# Designing a nanobody against a Rikenellaceae DUF4252 protein

The target, a DUF4252 domain-containing protein from Rikenellaceae (possibly one domain of it): MKMKVIAMLAAFALTASAVQAQELPRKVQNVEVLDLDGKPAKLPYFGEKNLMIFYVDPDRHKQNEDFTIELEQNHRAESDNIHGFGVMNLKDAPMVPNGMARNMAKKRTAKNGATVLADQNRILSTAWALGDCNNQFVLMIVSKEGELVFLRKGELSDADKEAFYETIEKYK

The starting nanobody (VHH): QVQLQESGGGLVQAGGSLRLSCAVSGIISNPYDVYWYRQAPGKQRELVAIIFGDDFADYADSAKGRFTISRDNTKNTVYLQMDNLKPEDTAVYYCNAGANGRDYWGQGTQVTVSS

In silico complex, binder last:
């Protein structure tokens, strides 16, 4: 009785957590992370534009590079109603001091004007219930109404990329 | 194809200096960034210094004021000048370059600082 009941309750709790983390669309709130100078910054245009967000462990900066190049070249996610930006998951990148990681991002974005923020304490993944983002490239769409409407983690399949394009088209 | 070879490590007394070299050979697209990492026994590998393709440099707090990274493009070599060395600088030092869509690592060079 005791051992089997405990195992059953543990299995149920794990299953319930997984189901909650996959429910979309769901309402999310703005968060405060850091800009590349280490100063507090909220996610830009939250509640004002539809957002395309890359939440990336810097140790995995090459993951889905083919997709990000393709996206930049084909302009299929470009609209006055969409704002794209990156957030570095620095808590899960322990080999690089946080200040150096921010300086590297400043140097790499200076030429193209891309917006990149720094999350040093898993603030975004915790607040939006994204689960474990260690060693992950995380692609998200958040509507201007504050709803998380697209979430994919890890290496993107062709089906994932097509689902992204189908979804983002609705928010142009 | 692209190979990185560290040299210049060795044994030195506290307060002394060493210059590490990272020689880059093979076909590599310019400009490229070069990183110096170190790993002490039982510790996690950590980034110490970066030189970017445009020769701008940055340093970890533990290295600022004591270490200087530089590049000689005529020799395709990046240097790490380490001054005022401390026993806690004892580690294997590795260079790394990101180029041609890939990461390249050297084999490492041992630096030992005795008190």
């Amino acid at each position: 009785m005791k051992m089997k009941v405990i195992a059953m309750l543990a299995a149920f709790a794990l299953t319930a957590s997984a189901v909650q983390a996959q429910e979309l669309p769901r309402k999310v709130q703005n968060v405060e992370v850091l800009d590349l100078d280490g100063k507090p910054a909220k996610l830009p245009y939250f509640g004002e534009k539809n957002l395309m967000i890359f939440y990336v462990d810097p140790d995995r900066h090459k993951q889905n590079e083919d997709f990000t190049i393709e996206l930049e070249q084909n302009h299929r996610a470009e609209s006055d109603n969409i704002h794209g930006f990156g957030v570095m998951n620095l808590k899960d990148a322990p080999m690089v001091p946080n200040g150096m990681a921010r300086n590297m991002a400043k140097k790499r974005t200076a030429k193209n004007g891309a917006t990149v923020l720094a999350d040093q304490n898993r603030i975004l993944s915790t607040a939006w219930a994204l689960g474990d983002c260690n060693n992950q490239f995380v692609l998200m769409i958040v509507s201007k109404e504050g709803e998380l409407v697209f979430l994919r983690k890890g290496e993107l399949s062709d089906a994932d990329k097509e689902a992204f394009y189908e979804t983002i088209e609705k928010y142009k | 194809q692209v190979q990185l070879q560290e040299s210049g490590g060795g044994l030195v007394q506290a307060g002394g200096s060493l210059r590490l070299s990272c020689a880059v050979s093979g076909i590599i697209s310019n400009p490229y960034d070069v990183y110096w990492y170190r790993q002490a026994p039982g510790k996690q590998r950590e980034l110490v210094a970066i030189i970017f393709g445009d020769d701008f440099a940055d340093y970890a707090d533990s290295a600022k004021g004591r270490f200087t990274i530089s590049r000689d493009n005529t020799k395709n070599t990046v240097y790490l000048q380490m001054d005022n060395l401390k026993p806690e600088d004892t580690a294997v030092y590795y260079c790394n370059a990101g180029a041609n869509g890939r990461d390249y690592w050297g084999q490492g060079t041992q630096v030992t600082v005795s008190s």

The nanobody initially sits against a target helix carrying M100, N103, M104, K107 and R108, and the neighboring loop at P94, M95 and V96. CDR1 and CDR2 face the helix, while framework residues meet the loop.

Every structure and binding effect described here comes from computation, with no laboratory measurement. Numbering is sequential along each chain rather than following an antibody scheme. Substitutions are always in the nanobody, and each candidate is compared with the parent sequence, the best design up to that point.

## 1. What does D103R do in CDR3?

Nanobody D103 only grazes target H61, and arginine reverses its charge. Predicted binding is much weaker, and the candidate has no reliable pose. A long positive side chain may be poorly accommodated in this context, but the contacts do not show why.

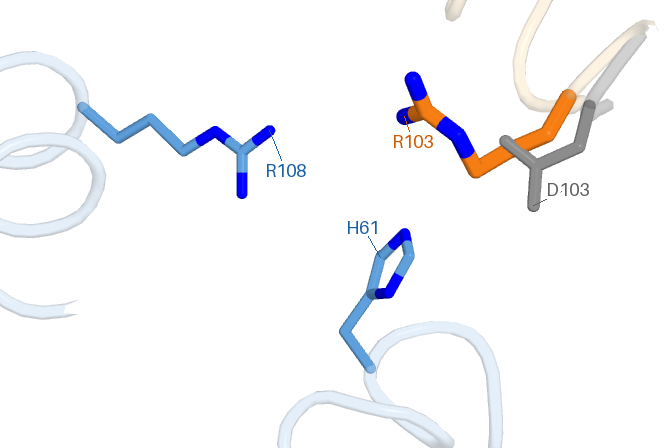
D103R is overlaid on the parent's pose near target H61 and R108, with the old side chain gray, the new one orange and target residues blue. Dashes in these pictures mark polar contacts in a single prediction; only those that persist from model to model count as bonds in the text.

## 2. How does F52D/F56I/D103R fare?

In CDR2, F52 lies against target M104 and K107, and F56 brushes K107. In CDR3, D103 has its faint contact with target H61. The combination is expected to enhance affinity and becomes the parent sequence.

The pose shifts. Nanobody D52 touches target M104 and forms a salt bridge with R108, I56 nestles against M104, K107, R108 and K111, and R103 meets M95. Nanobody Y35 trades target M104 and R108 for V96, and Y37 gains a hydrogen bond to the M95 backbone.

An acid and a branched hydrophobe plausibly suit a helix rich in methionine and basic residues, though no substitution can be credited separately. D103R, unfavorable alone, is carried forward in this new setting.

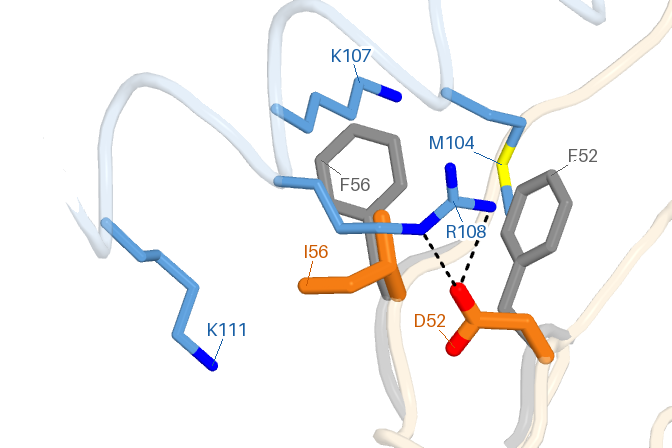
F52D and F56I are shown by target M104, K107, R108 and K111, with the old binder overlaid on the new pose.

## 3. What follows from D52R?

Nanobody D52 contacts target M104 and pairs with R108. Arginine here is expected to reduce affinity sharply, and no dependable complex emerges. The likely reason is that it replaces a salt bridge with a bulky positive group facing another positive charge.

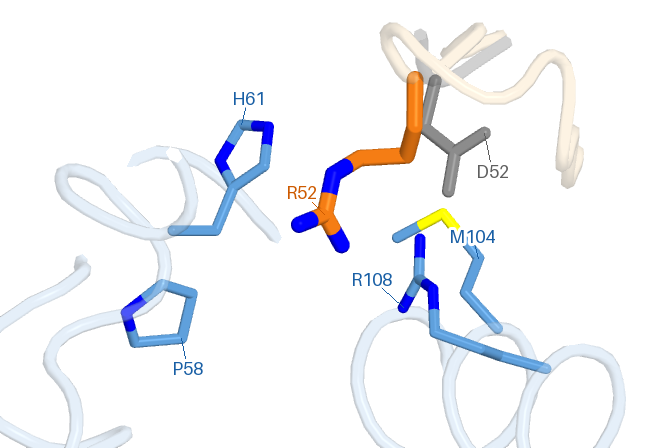
D52R is shown with target P58, H61, M104 and R108.

## 4. What is the effect of Y35E/D54Y/R103M?

Y35 in CDR1 rests on target V96, D54 in CDR2 pairs with target K62, and R103 in CDR3 touches target M95. Changing all three is expected to hurt binding badly, leaving the pose uncertain. Losing the salt bridge or placing an acid beside a valine could be costly, but the effects cannot be separated.

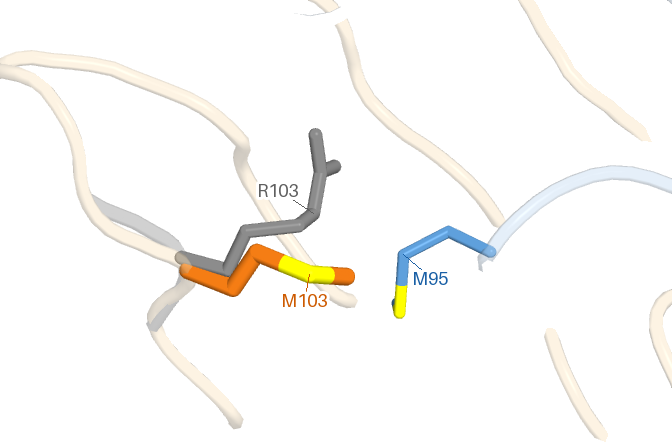
R103M is overlaid on the parent's pose beside target M95.

## 5. Does the hydroxyl matter in Y35F?

Nanobody Y35 contacts target V96, and phenylalanine keeps its ring but removes the hydroxyl. Predicted binding is about the same, so the parent sequence stays. F35 touches both M95 and V96 on the target, while nanobody Y37 loses its hydrogen bond to the M95 backbone. The hydroxyl at position 35 appears dispensable.

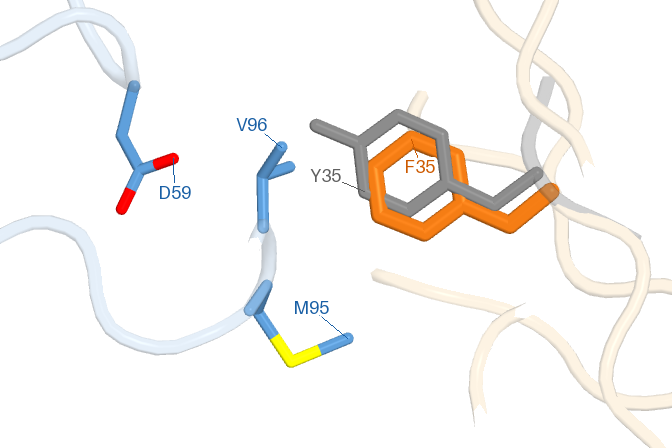
Y35F is shown with target D59, M95 and V96.

## 6. How does CDR2 respond to D52Y/I56A/A57D?

Nanobody D52 engages target M104 and R108, I56 lies along the helix from M104 to K111, and the A57 backbone hydrogen-bonds to K107. This candidate's predicted binding is far weaker, with no trustworthy pose. It removes an acid facing R108 and most of a well-packed side chain, either of which might loosen the hold on the helix.

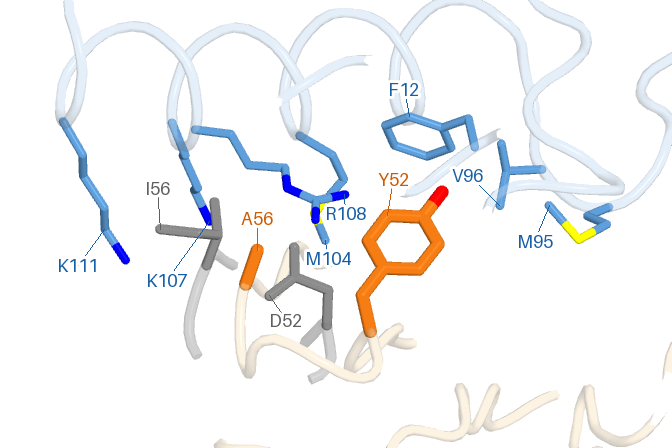
D52Y and I56A are shown with target residues including M104, K107, R108 and K111.

## 7. What does a charge bring in Y35R?

Arginine replaces the nanobody tyrosine that sits on target V96. Expected affinity is essentially unchanged, and the substitution is not kept. R35 still touches V96 and adds a salt bridge to target D59, and nanobody D58 picks up target N103. However, nanobody I50 loses target V96 and M100, so the gains may be offset by poorer hydrophobic packing.

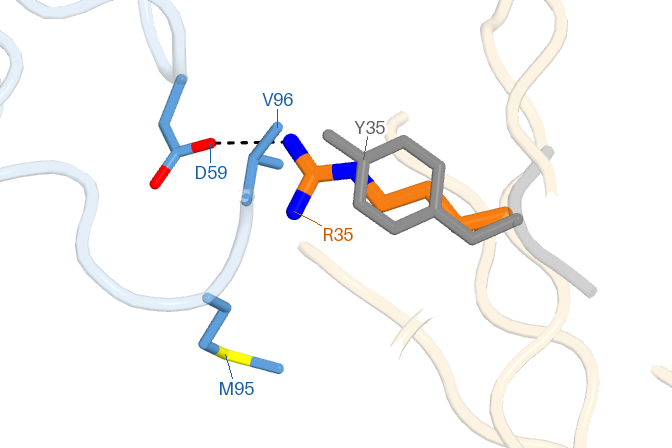
Y35R is shown beside target D59, M95 and V96.

## 8. Where does D54S/I56L/D58G lead?

In CDR2, D54 pairs with target K62 and I56 lies along the target helix. Nanobody D58 contacts target M100 and M104 and pairs with K107. These substitutions are expected to reduce affinity greatly, and the model finds no convincing pose. Removing two acids from a basic surface is a plausible cause, although leucine's different shape could also contribute.

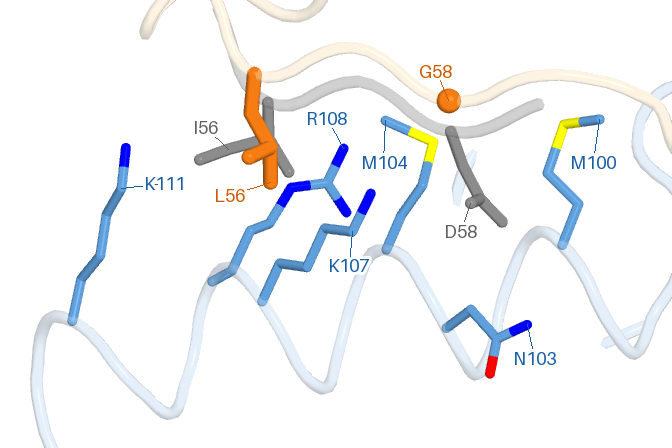
I56L and D58G are shown with target M100, N103, M104, K107, R108 and K111.

## 9. What happens with Y35M/D54N/N96E?

Nanobody Y35 touches target V96, D54 pairs with target K62, and N96, in CDR3, skims target M95. Predicted binding is weaker, and the parent sequence stands.

Nanobody M35 contacts target M95 instead of V96, N54 only brushes K111, and E96 has no stable partner. Nanobody I50 also loses target V96. The missing salt bridge and reduced packing may both matter, but neither is tested alone.

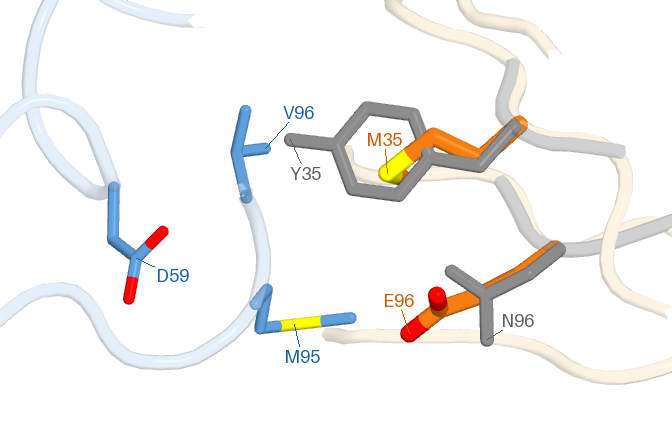
Y35M and N96E are shown with target D59, M95 and V96.

## 10. What does a larger side chain do in A57I?

A57 in CDR2 hydrogen-bonds to target K107 through its backbone. Isoleucine is expected to help binding, and this candidate becomes the parent sequence. I57 makes the same bond and no new contact, so the interface does not explain the gain. One possibility is that the branched side chain steadies the local backbone.

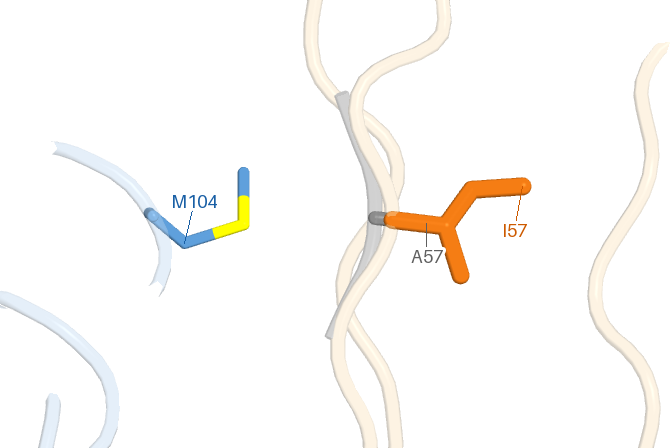
A57I is shown near target M104.

## 11. How does D33G/D52Y/N96H compare?

D33 in CDR1 lightly touches target H61, D52 in CDR2 engages target M104 and R108, and N96 in CDR3 grazes target M95. Predicted binding is much weaker, and the nanobody cannot be placed reliably. Losing the acid opposite R108 fits the earlier results at position 52, though the other substitutions may share responsibility.

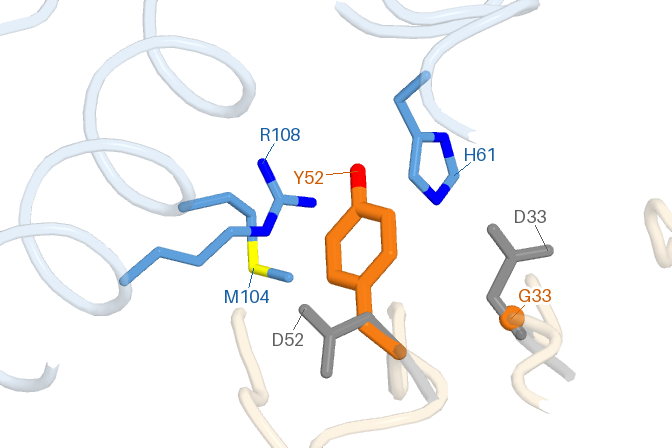
D33G and D52Y are overlaid on the parent's pose near target H61, M104 and R108.

## 12. What comes of I50F/D52W/I57M?

In CDR2, I50 contacts target V96, M100 and M104, D52 meets M104 and R108, and the I57 backbone bonds to K107. The set is expected to hurt binding severely and yields no credible pose. Two large rings may crowd the helix, and the D52 salt bridge is again forfeited. The individual costs remain unknown.

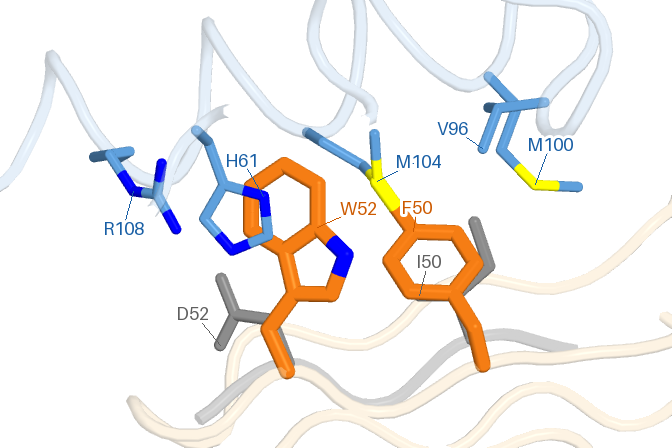
I50F and D52W are shown with target H61, V96, M100, M104 and R108.

## 13. What does Y32D do in CDR1?

Nanobody Y32 has no lasting contact with the target. With aspartate, predicted binding is stronger, so Y32D joins the parent sequence.

D32 lies against target K62, and nanobody Y35 and D58 gain contacts with target M95 and M100, respectively. An acid probably complements the nearby lysine, although no salt bridge is modelled between them.

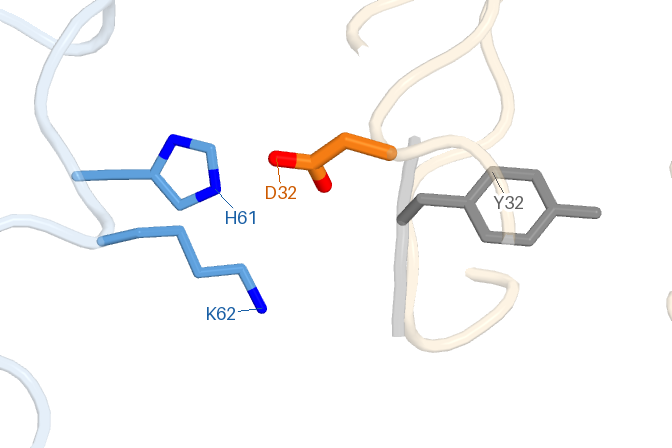
Y32D is shown beside target H61 and K62.

## 14. What difference does G53S make?

G53 in CDR2 makes no consistent target contact, and serine adds a small polar side chain. Predicted binding hardly moves, so glycine stays. S53 does hydrogen-bond to target K62, but that bond may do little more than replace one to water.

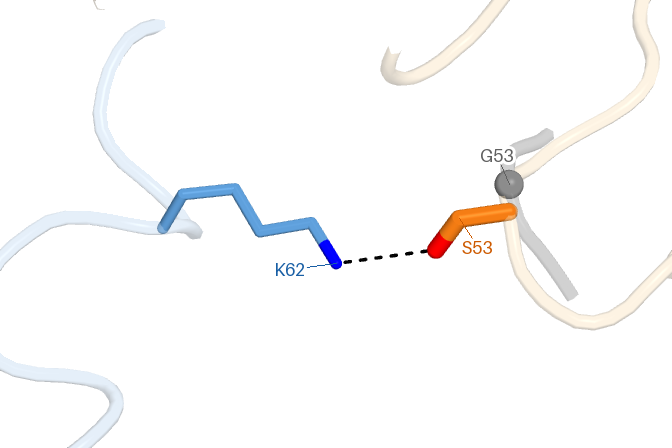
G53S is shown next to target K62.

## 15. How does V34M affect binding?

V34 in CDR1 has no steady partner on the target. Methionine is expected to leave affinity about where it is and is not adopted. M34 finds no partner either, and nanobody Y35 loses target M95. This side chain probably points into the nanobody, away from the interface.

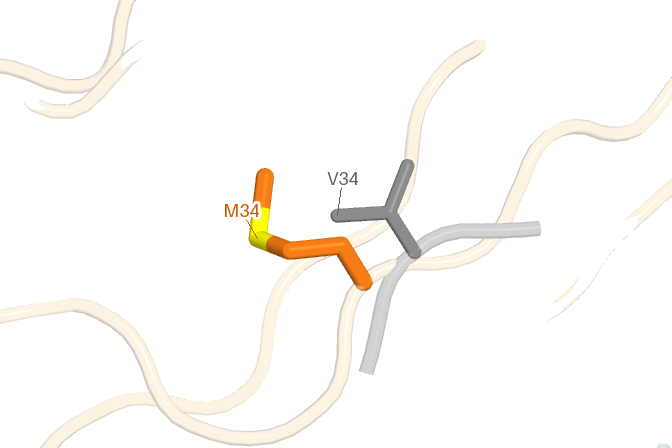
V34M is shown with no target residue close enough to draw.

## 16. What does R103H change?

Nanobody R103 rests against target M95. Histidine gives similar predicted binding, leaving the parent sequence in place.

H103 keeps that contact and hydrogen-bonds to target D59, while the backbone of nanobody N100 bonds to target R60. Meanwhile, nanobody Y35 loses target M95, and I50 loses target V96 and M100. The polar gains and packing losses seem to cancel.

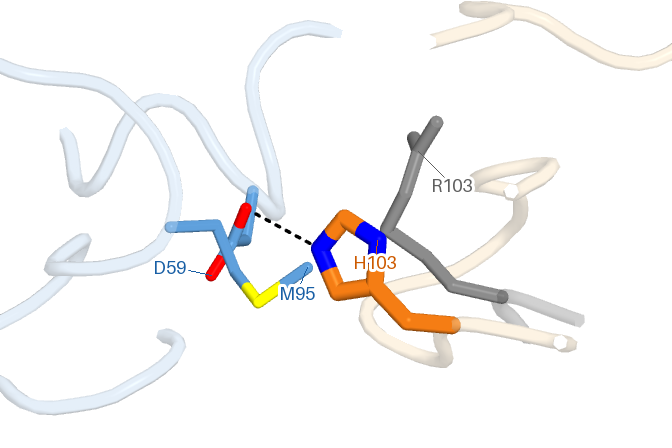
R103H is shown with target D59 and M95.

## 17. What does G98L do in CDR3?

Nanobody G98 has no side chain and no stable target contact. Leucine is expected to enhance affinity, and the substitution is kept.

L98 presses against target D59. Nanobody D33 now packs against target H61, and salt bridges join nanobody D54 to target K62 and nanobody R103 to target D59. Nanobody Y35 and I50 give up target M95 and V96, respectively. Leucine may fill a gap and steady CDR3, helping nearby charges to pair.

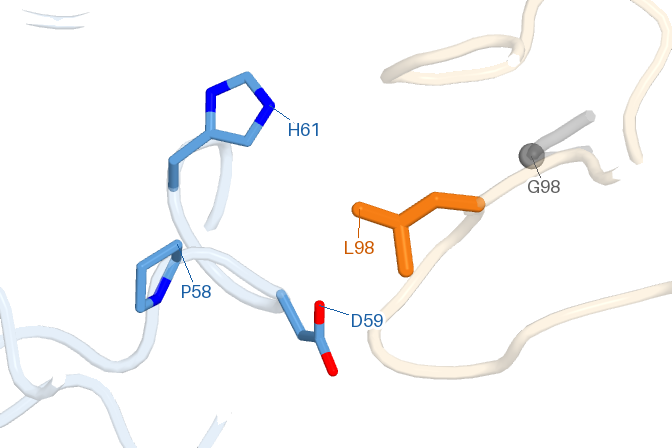
G98L is shown with target P58, D59 and H61.

## The resulting design

The best design overall carries Y32D/F52D/F56I/A57I/G98L/D103R. Its predicted binding is much stronger than the starting nanobody's, and its interface is modelled with confidence.

Its sequence: QVQLQESGGGLVQAGGSLRLSCAVSGIISNPDDVYWYRQAPGKQRELVAIIDGDDIIDYADSAKGRFTISRDNTKNTVYLQMDNLKPEDTAVYYCNALANGRRYWGQGTQVTVSS

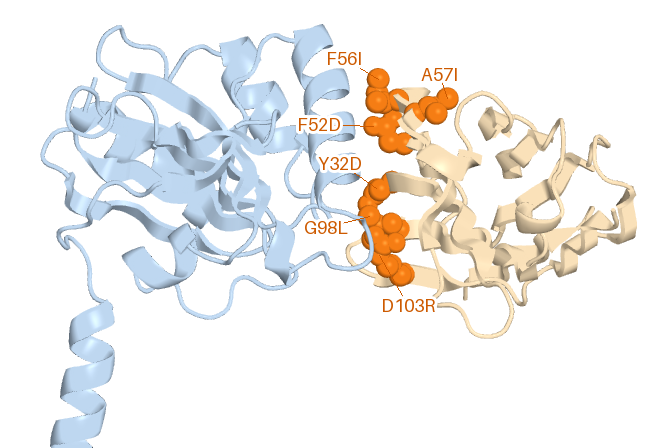
The final complex has the target in pale blue, the nanobody in pale orange and the substituted side chains as orange spheres.

## What this target wants from a binder

Along the target helix, the predictions favor acids interspersed with aliphatic side chains. Nanobody D33 and D52 pair with target R108, and D58 with K107. Nanobody I50 covers target M100 and M104, and I56 runs from M104 to K111. Isoleucine is preferred over alanine at position 57, though its contact is through the backbone.

At the target's D59–K62 loop, the favored arrangement has nanobody acids at 32 and 54 near K62, leucine at 98 against D59, and arginine or histidine at 103. The target's hydrophobic M95–P97 stretch is met by framework Y37, L47 and W105, together with position 35, which accepts tyrosine, phenylalanine or arginine.

The predictions argue against replacing nanobody D52, most clearly with a positive residue. Combinations that remove the acids at 54 or 58, alter I56 or enlarge I50 also fare poorly, although those costs are not isolated. An added salt bridge or hydrogen bond does not ensure a predicted gain, especially when hydrophobic packing is lost in exchange.